Nanobody design against GemA

The target is the regulatory protein GemA from Thermodesulfobacteriota, or possibly one domain of it. The site is a largely helical surface where charged side chains, many of them basic, lie beside a small hydrophobic patch. The binder is a 112-residue nanobody, numbered sequentially along its chain. All structures and the effect of every substitution are inferred from computation, not measured.

Target sequence: MDRNAMLAKIHIGRKTMGWDEDAYRDVLRGRYGVDSAAKLKPADLADMCAYLAGQGVSFKPAAKAKEKARWYAIPDRTPHCQQKRYIAALWRALGWKASGLDTRCKKQFGVDKFLWLHDQDKLQILAKDLHNRCKKRGIDPTPC

Starting nanobody: EVQLVESGGGLVQAGGSLRLSCVASGIISDDDIMAWYRQPPGNERDWVATIYGSRRVYADSVKGRFTVSRDNAKNTLYLQMNSLEPEDTATYYCWDSTRDIWGQGTLVTVSS

Predicted starting complex, target first:
């Protein structure tokens, strides 16, 4: 696949996921150890496109993409990535919009983006709260 | 049914200190997530501090001045507030996340 075509798909996915510049760079650092898409190798570009598709990103017109996209990409190299994936999965299982997780982090902890929440104590508190809410609603808190 | 009752609010001069208490009518433990929130006059309820086991986290605006603590033997959550500023004026609420219950609030007024 042409490099420019893969970069265009990544651009669409970035917009669909609602990533600002800092969140996008965190994804690049977390998954590939780089701070710019210009430094991605062809295999990493293809992996990034596949990752975005796996998150529900459609490379079709924005109206359909807007309806399905807004789940967090939590790259393998992100600090506390397993815990953040657990938190995001619990949030999704509760049926709440992905954008609400940023709102919750801002209101409760003063951090604008969930991906930027690095404080381990805050992450553990959030995880426990969501786990408890799932249990109260009869939702299995063990994400796949 | 567990109820939470806050006390210790009042009028204090800027630079002063207050200690708020939140007594639970039931047993609380280190596994319970408990928090303090505050609602300044005419504004939304803002997070202040949370305690969970040995973990204590604070809003940036109160870090270094406020300390949250818990005495499980007394079923009581505390908020020690030092170096109070007029912008700390609010109704302070205790929240038990585990049971999703709130206290009635206690008013703190900090005069300049």
């Amino acid at each position: 696949m042409d490099r420019n075509a893969m970069l265009a798909k990544i651009h669409i996915g970035r917009k669909t996921m609602g990533w600002d510049e800092d969140a996008y760079r965190d994804v690049l650092r977390g998954r590939y150890g780089v701070d710019s898409a210009a430094k991605l190798k062809p295999a990493d570009l293809a992996d990034m496109c596949a990752y975005l598709a796996g998150q529900g990103v459609s490379f079709k017109p924005a109206a359909k993409a807007k309806e399905k996209a807004r789940w967090y990409a939590i790259p393998d190299r992100t600090p506390h990535c397993q815990q953040k994936r657990y938190i995001a999965a619990l949030w999704r299982a509760l049926g709440w919009k992905a954008s609400g997780l940023d709102t919750r982090c801002k209101k409760q902890f003063g951090v604008d983006k969930f991906l930027w929440l690095h404080d381990q104590d805050k992450l553990q508190i959030l995880a426990k709260d969501l786990h408890n809410r799932c249990k109260k609603r009869g939702i299995d808190p063990t994400p796949c | 049914e567990v109820q939470l009752v806050e006390s210790g609010g009042g009028l204090v001069q800027a630079g002063g200190s207050l200690r708020l208490s939140c007594v639970a009518s039931g047993i609380i433990s280190d596994d319970d997530i408990m928090a303090w929130y505050r609602q300044p006059p005419g504004n939304e309820r803002d997070w202040v501090a949370t305690i969970y086991g040995s973990r204590r986290v604070y809003a940036d605006s109160v870090k270094g001045r406020f300390t949250v603590s818990r005495d499980n033997a007394k079923n009581t959550l505390y908020l020690q507030m030092n170096s109070l500023e007029p912008e700390d004026t609010a109704t302070y609420y205790c929240w038990d996340s585990t049971r999703d219950i709130w206290g009635q609030g206690t008013l703190v007024t900090v005069s300049s």

Each mutant is built on and compared with the baseline, the best design up to that point, beginning with the starting nanobody. Substituted residues are always the binder's, and the residues they touch are the target's.

Mutant 1. Threonine goes in place of Ile33 in CDR1, which packs against target Lys128 and Asp129, and leucine in place of Arg55 in CDR2, which contacts Gln124 and forms a salt bridge with Asp121. The pair is likely beneficial for binding and becomes the baseline. The pose shifts: Thr33 meets Gln108 and hydrogen-bonds to Asp129, while Leu55 lies against Gln124, Ile125 and Lys128. Binder Asp31 gains a salt bridge to target Lys136, and binder Ser97 loses its hydrogen bond to Asp129. A hydroxyl beside a carboxylate and a leucine beside an isoleucine are both plausible improvements, but their effects cannot be separated.

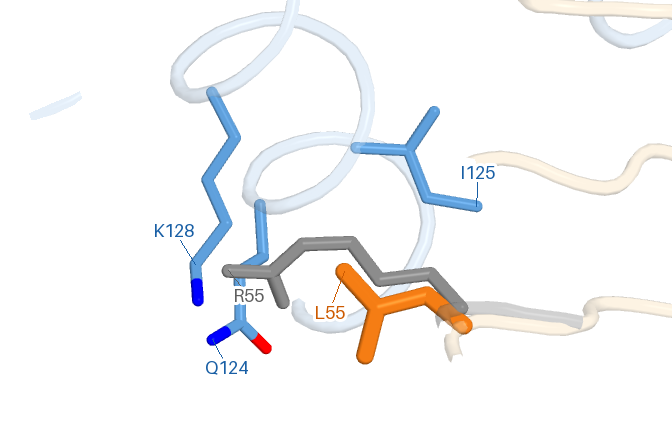
Leucine in place of Arg55 beside Gln124, Ile125 and Lys128, with the old side chain gray, the new one orange and target residues blue. Throughout, dashed lines are the polar contacts of just the one model drawn; the discussion ignores those that don't recur across predictions.

Mutant 2. Arginine goes in place of Leu55, and histidine in place of Val57. These CDR2 residues share target Ile125, and Val57 also touches Phe109, Asp121 and Lys122. With both substitutions, predicted binding weakens sharply, and the baseline stays. No reliable pose emerges, perhaps because polar groups now cover the hydrophobic patch.

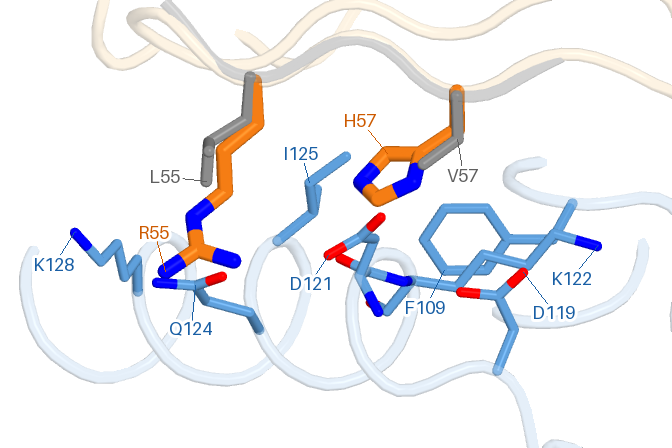
Arginine in place of Leu55 and histidine in place of Val57, near target Phe109, Asp121 and Ile125.

Mutant 3. Asparagine goes in place of Asp31, glycine in place of Ala35 and tyrosine in place of Thr98 in CDR3. Asp31 bonds to target Asn132 and Lys136, Ala35 grazes Lys107 and Gln108, and Thr98 grazes Arg133. The computed outcome against the baseline is a large loss, and the mutant is dropped. Its placement is uncertain, so contacts cannot identify the cause.

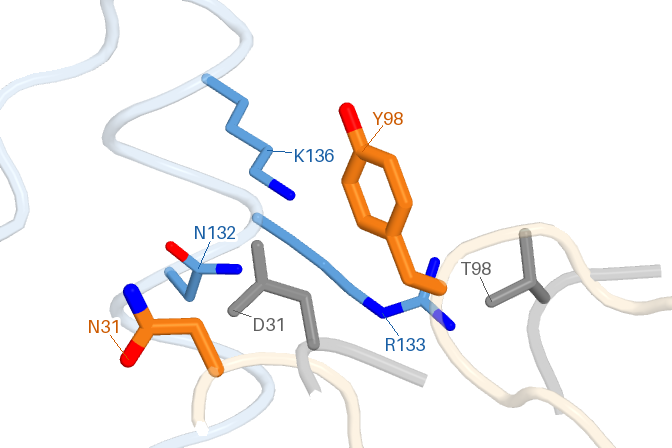
Asparagine in place of Asp31 and tyrosine in place of Thr98, near target Asn132, Arg133 and Lys136.

Mutant 4. Threonine goes in place of Asp31, the partner of target Asn132 and Lys136, and glutamate in place of Ser97, which now hydrogen-bonds to Arg133. This variant will presumably bind far more weakly than the baseline and is not kept. It has no dependable pose. Glutamate may be too long for this spot, or may come too near target Asp129.

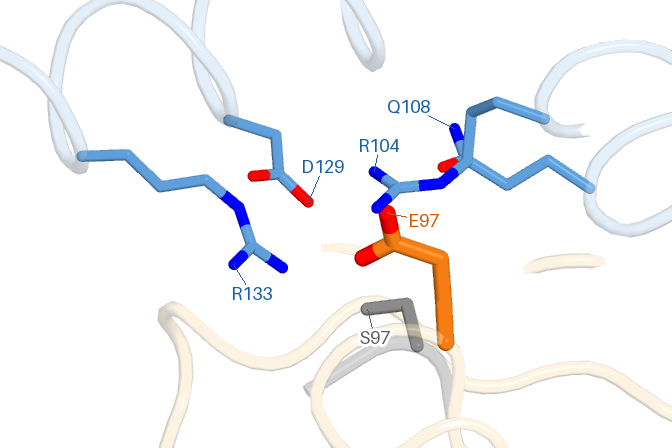
Glutamate in place of Ser97, near target Arg104, Gln108, Asp129 and Arg133.

Mutant 5. Glutamine goes in place of Asp31, phenylalanine in place of Leu55 and tyrosine in place of Ser97. The old residues touch target Asn132 and Lys136, the surface around Ile125, and Arg133, respectively. When these are modeled, the complex is strongly destabilized, so the baseline stands. All three side chains grow, and crowding could explain the lack of a clear pose.

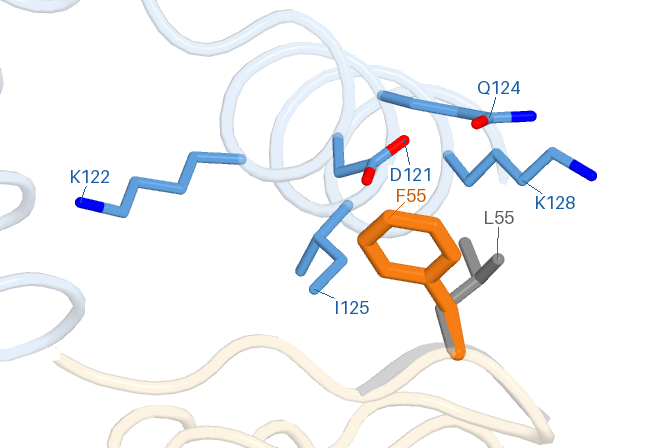
Phenylalanine in place of Leu55, near target Gln124, Ile125 and Lys128.

Mutant 6. Within CDR1, glycine goes in place of both Asp31 and Thr33, and leucine in place of Met34. Asp31 reaches target Asn132 and Lys136, Thr33 touches Gln108 and Asp129, and Met34 has no consistent partner. The set is likely very detrimental to binding and is discarded. The docking is unresolved; two glycines may loosen the loop, and the hydroxyl that bonds to Asp129 is gone.

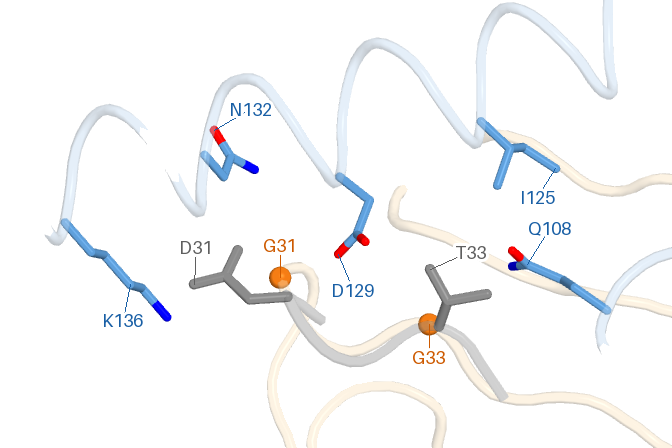
Glycine in place of Asp31 and Thr33, near target Gln108, Asp129, Asn132 and Lys136.

Mutant 7. Valine goes in place of Thr33, isoleucine in place of Leu55 and serine in place of Thr98. The outgoing residues bond to target Asp129, pack around Ile125 and brush Arg133, respectively. With these, predicted binding weakens, and the baseline is retained. Even such conservative changes leave the pose uncertain. Valine matches threonine's shape but cannot offer its hydrogen bond, which may contribute.

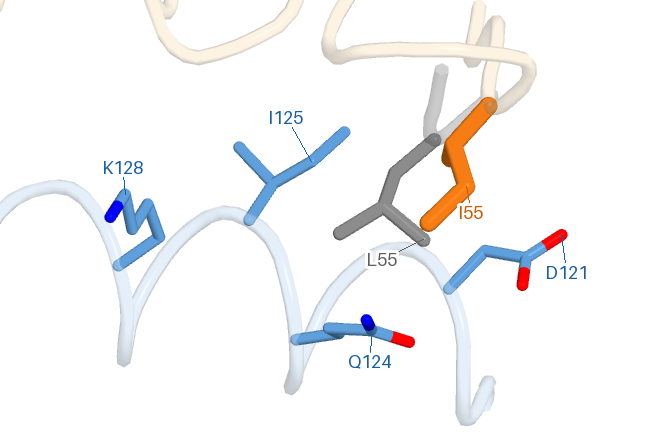
Isoleucine in place of Leu55, near target Gln124, Ile125 and Lys128.

Mutant 8. Threonine goes in place of Asp31, which bonds to target Asn132 and Lys136, and valine in place of Ala35, which only skims Lys107 and Gln108. The computed outcome is a gain, making this the baseline. Thr31 rests against Asn132, and Val35 still makes only marginal contact. Binder Trp47 and Ser97 both pick up target Gln108, with Ser97 moving its side-chain hydrogen bond there from Arg133. Better seating around Gln108 may outweigh the lost salt bridge. Since Thr31 is tolerated here, Glu97 is the likelier problem in mutant 4.

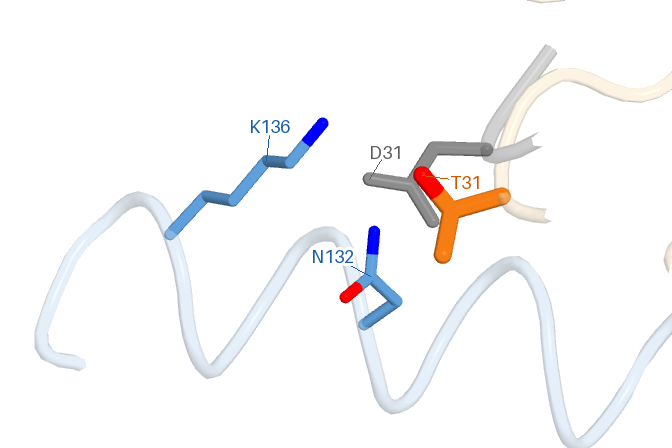
Threonine in place of Asp31, near target Asn132 and Lys136.

Mutant 9. Asparagine goes in place of Asp32, which has no lasting target contact, and aspartate in place of Ser97, which bonds to Gln108 and, through its backbone, Arg133. The variant will presumably bind much more weakly than the baseline, which remains. No trustworthy pose results, and the old contacts do not explain why.

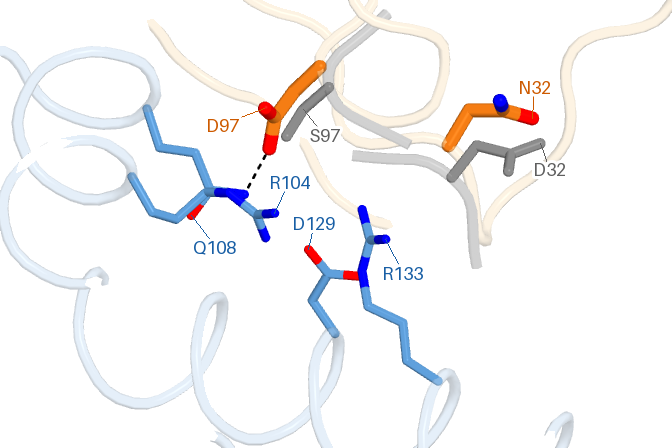
Aspartate in place of Ser97 and asparagine in place of Asp32, with target Arg104, Gln108, Asp129 and Arg133.

Mutant 10. Within CDR3, aspartate goes in place of Ser97, leucine in place of Thr98 and glutamate in place of Asp100. Ser97 bonds to target Gln108 and Arg133, Thr98 brushes Arg133, and Asp100 forms a salt bridge with Lys107. When the three are modeled, the complex is stabilized, and they join the baseline. Asp97 keeps the bond to Gln108 and forms salt bridges with Arg104 and Arg133, although it sits close to the like-charged Asp129. Glu100 pairs with Arg104, Leu98 stays peripheral, and binder Trp47 and Trp95 stop packing on Gln108. Charge pairing with the arginines probably helps. Mutant 9 also carries Asp97, so either Asn32 is harmful there or Asp97 needs its new neighbors.

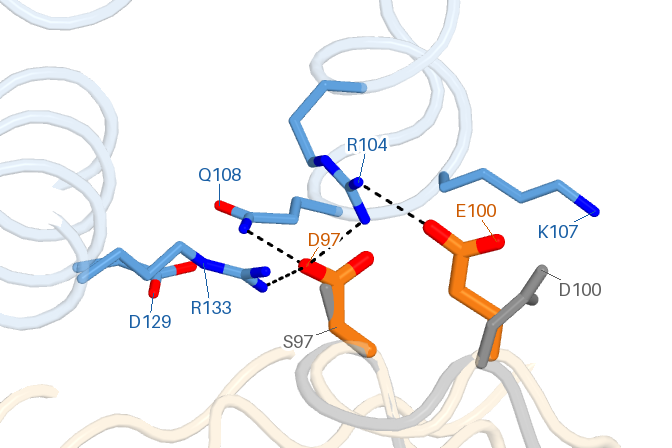
Aspartate in place of Ser97 and glutamate in place of Asp100, near target Arg104, Lys107, Gln108 and Arg133.

Mutant 11. Alanine goes in place of Thr33, which touches target Gln108 and Asp129, and tyrosine in place of Glu100, the partner of Arg104. The pair is likely highly detrimental to binding and is set aside. The binder finds no definite position, plausibly because a hydrogen bond and a salt bridge are removed together.

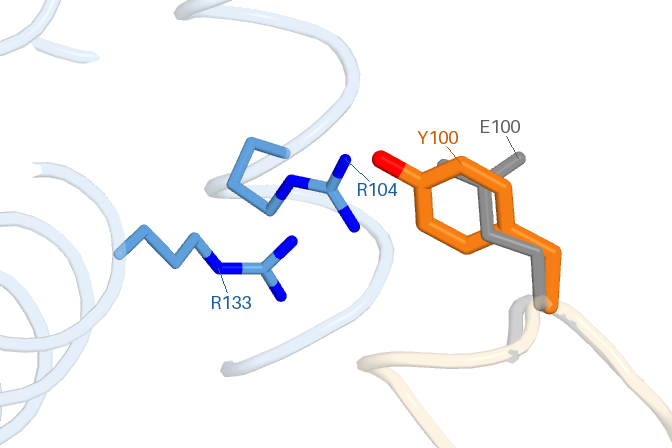
Tyrosine in place of Glu100, near target Arg104 and Arg133.

Mutant 12. Glycine goes in place of Tyr52 in CDR2, valine in place of Leu55 and arginine in place of Leu98. Tyr52 covers target Ile125, Lys128 and Asp129 and bonds to the Lys128 backbone; Leu55 packs alongside, and Leu98 skims Arg133. With these, predicted binding falls steeply, leaving the baseline unchanged. The pose is unclear. Less cover over Ile125 and a positive charge near Arg133 could both hurt.

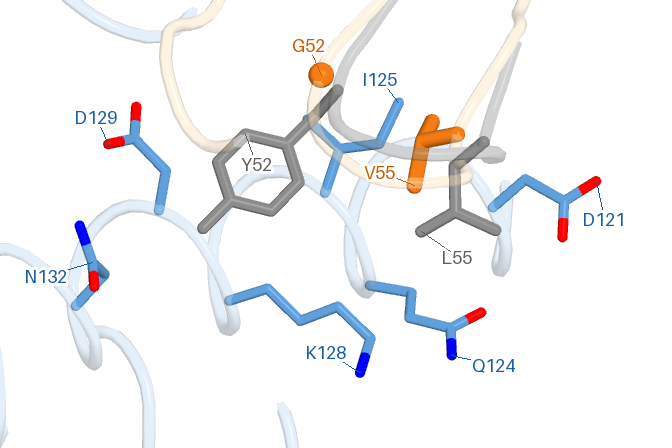
Glycine in place of Tyr52 and valine in place of Leu55, near target Ile125, Lys128 and Asp129.

Mutant 13. Lysine goes in place of Thr31, which rests on target Asn132, and phenylalanine in place of Leu55, which meets Gln124, Ile125 and Lys128. The computed outcome is a heavy loss, and neither is kept. There is no firm pose to inspect, but lysine may be repelled by target Lys136, and the ring may fit poorly.

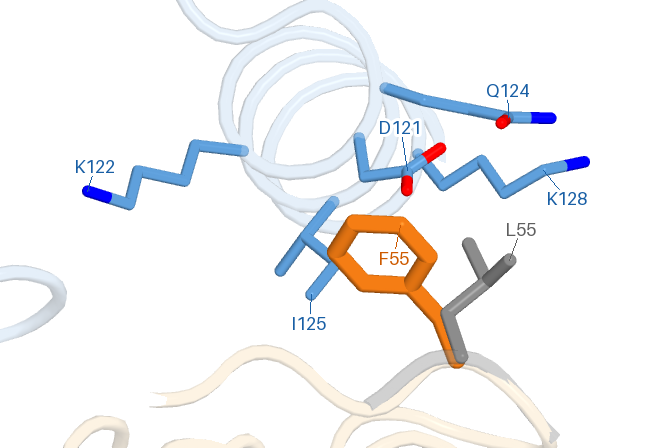
Phenylalanine in place of Leu55, near target Asp121, Gln124, Ile125 and Lys128.

Mutant 14. Glutamine goes in place of Thr31, glutamate in place of Tyr52 and asparagine in place of Asp97. The originals contact target Asn132, the stretch from Ile125 to Asp129, and Arg104, Gln108 and Arg133, respectively. This variant will presumably bind far less well than the baseline and is dropped. Its docking is uncertain. Asparagine cannot form salt bridges, and glutamate trades a packing ring for a negative charge near Asp129.

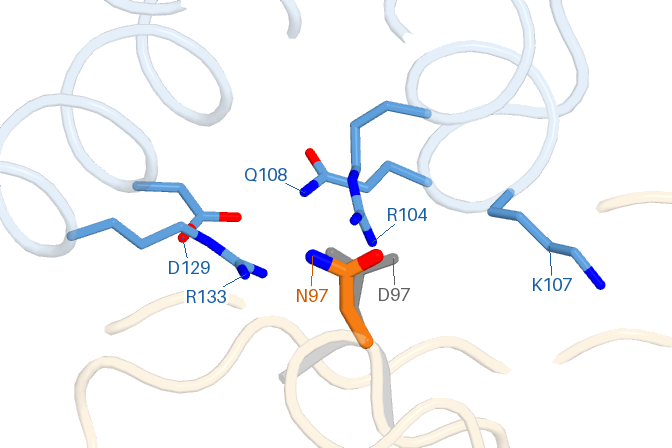
Asparagine in place of Asp97, near target Arg104, Gln108 and Arg133.

Mutant 15. Arginine goes in place of Leu55, alanine in place of Val57 and asparagine in place of Asp97. The first two positions flank target Ile125, and the third pairs with Arg104 and Arg133. When these are modeled, the complex is greatly destabilized, and the baseline holds. No convincing pose appears, perhaps because hydrophobic packing and charge pairing are reduced at once.

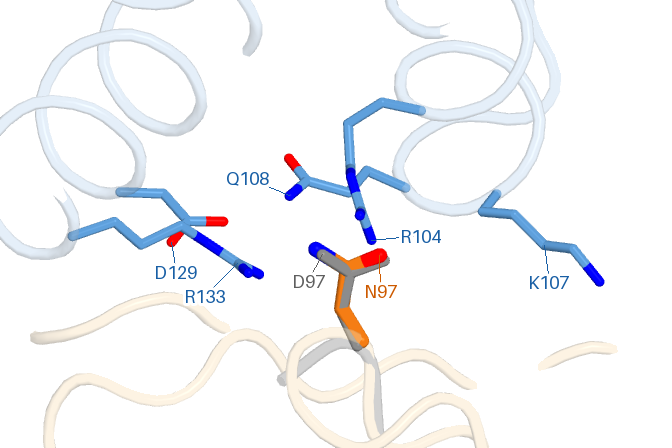
Asparagine in place of Asp97, with target Arg104, Lys107, Asp129 and Arg133.

Mutant 16. Serine goes in place of Thr31, threonine in place of Tyr52 and glutamate in place of Trp95 in CDR3. These lie against target Asn132, the surface around Ile125 and Lys128, and Lys107, respectively. The set is likely very unfavorable for binding and is not adopted. The placement is unreliable; losing two aromatic rings probably removes much of the packing surface.

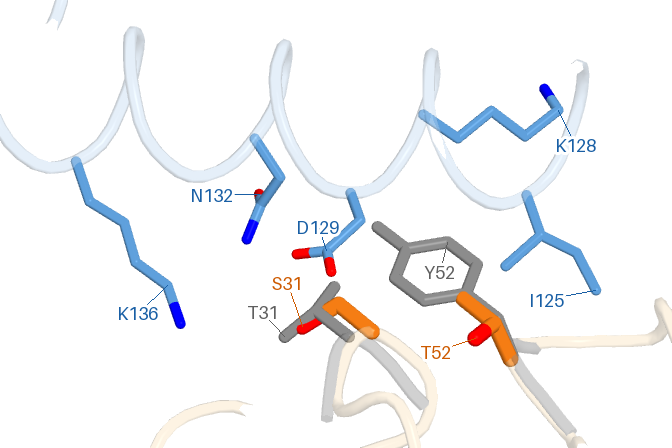
Threonine in place of Tyr52 and serine in place of Thr31, near target Ile125, Lys128 and Asn132.

Mutant 17. Aspartate goes in place of Thr31, and alanine in place of both Thr33 and Val35. Thr31 touches target Asn132, Thr33 bonds to Asp129, and Val35 grazes Lys107 and Gln108. With these, predicted binding weakens greatly, and the baseline stays. The pose is again unresolved. The mutant both reverses the substitutions of mutant 8 and removes the Thr33 hydroxyl, and either could matter.

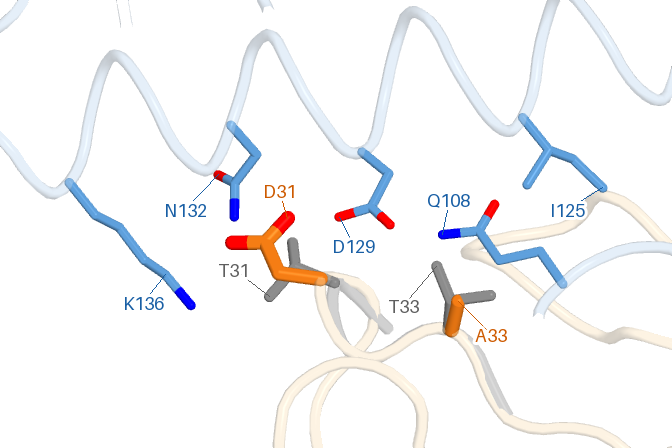
Aspartate in place of Thr31 and alanine in place of Thr33, near target Gln108, Asp129 and Asn132.

The best design overall is mutant 10, which carries Thr31, Thr33, Val35, Leu55, Asp97, Leu98 and Glu100. It is predicted to bind far better than the starting nanobody, with moderate confidence in the modeled interface.

Final sequence: EVQLVESGGGLVQAGGSLRLSCVASGIISDTDTMVWYRQPPGNERDWVATIYGSLRVYADSVKGRFTVSRDNAKNTLYLQMNSLEPEDTATYYCWDDLREIWGQGTLVTVSS

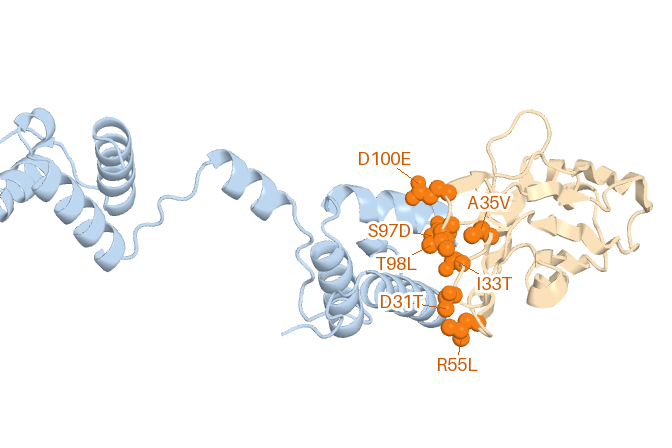
The final complex, with the target pale blue, the binder pale orange and side chains that differ from the start as orange spheres.

The predictions favor a binder that covers the target's hydrophobic patch and pairs with the charges beside it. In CDR2, that means an aromatic ring at 52, leucine at 55 and a compact hydrophobic residue at 57, all around target Ile125. Binder Trp47 and Thr50 pack on target Phe109 and bond to the Gln108 backbone, while binder Tyr37 and Trp95 lie against target Lys107. In CDR1, the favored residues are a small hydroxyl-bearing one at 33 for target Asp129 and threonine at 31, paired with valine at 35. In CDR3, aspartate at 97 and glutamate at 100 meet target Arg104, with Asp97 also reaching Arg133.

The predictions disfavor mutants that remove the rings at 52 or 95, the hydroxyl at 33 or the acids at 97 and 100, as well as those that replace Leu55 or Val57 or put bulk at 97. Every mutant changes several residues, so these preferences are inferred from combinations, and none is established for a single position.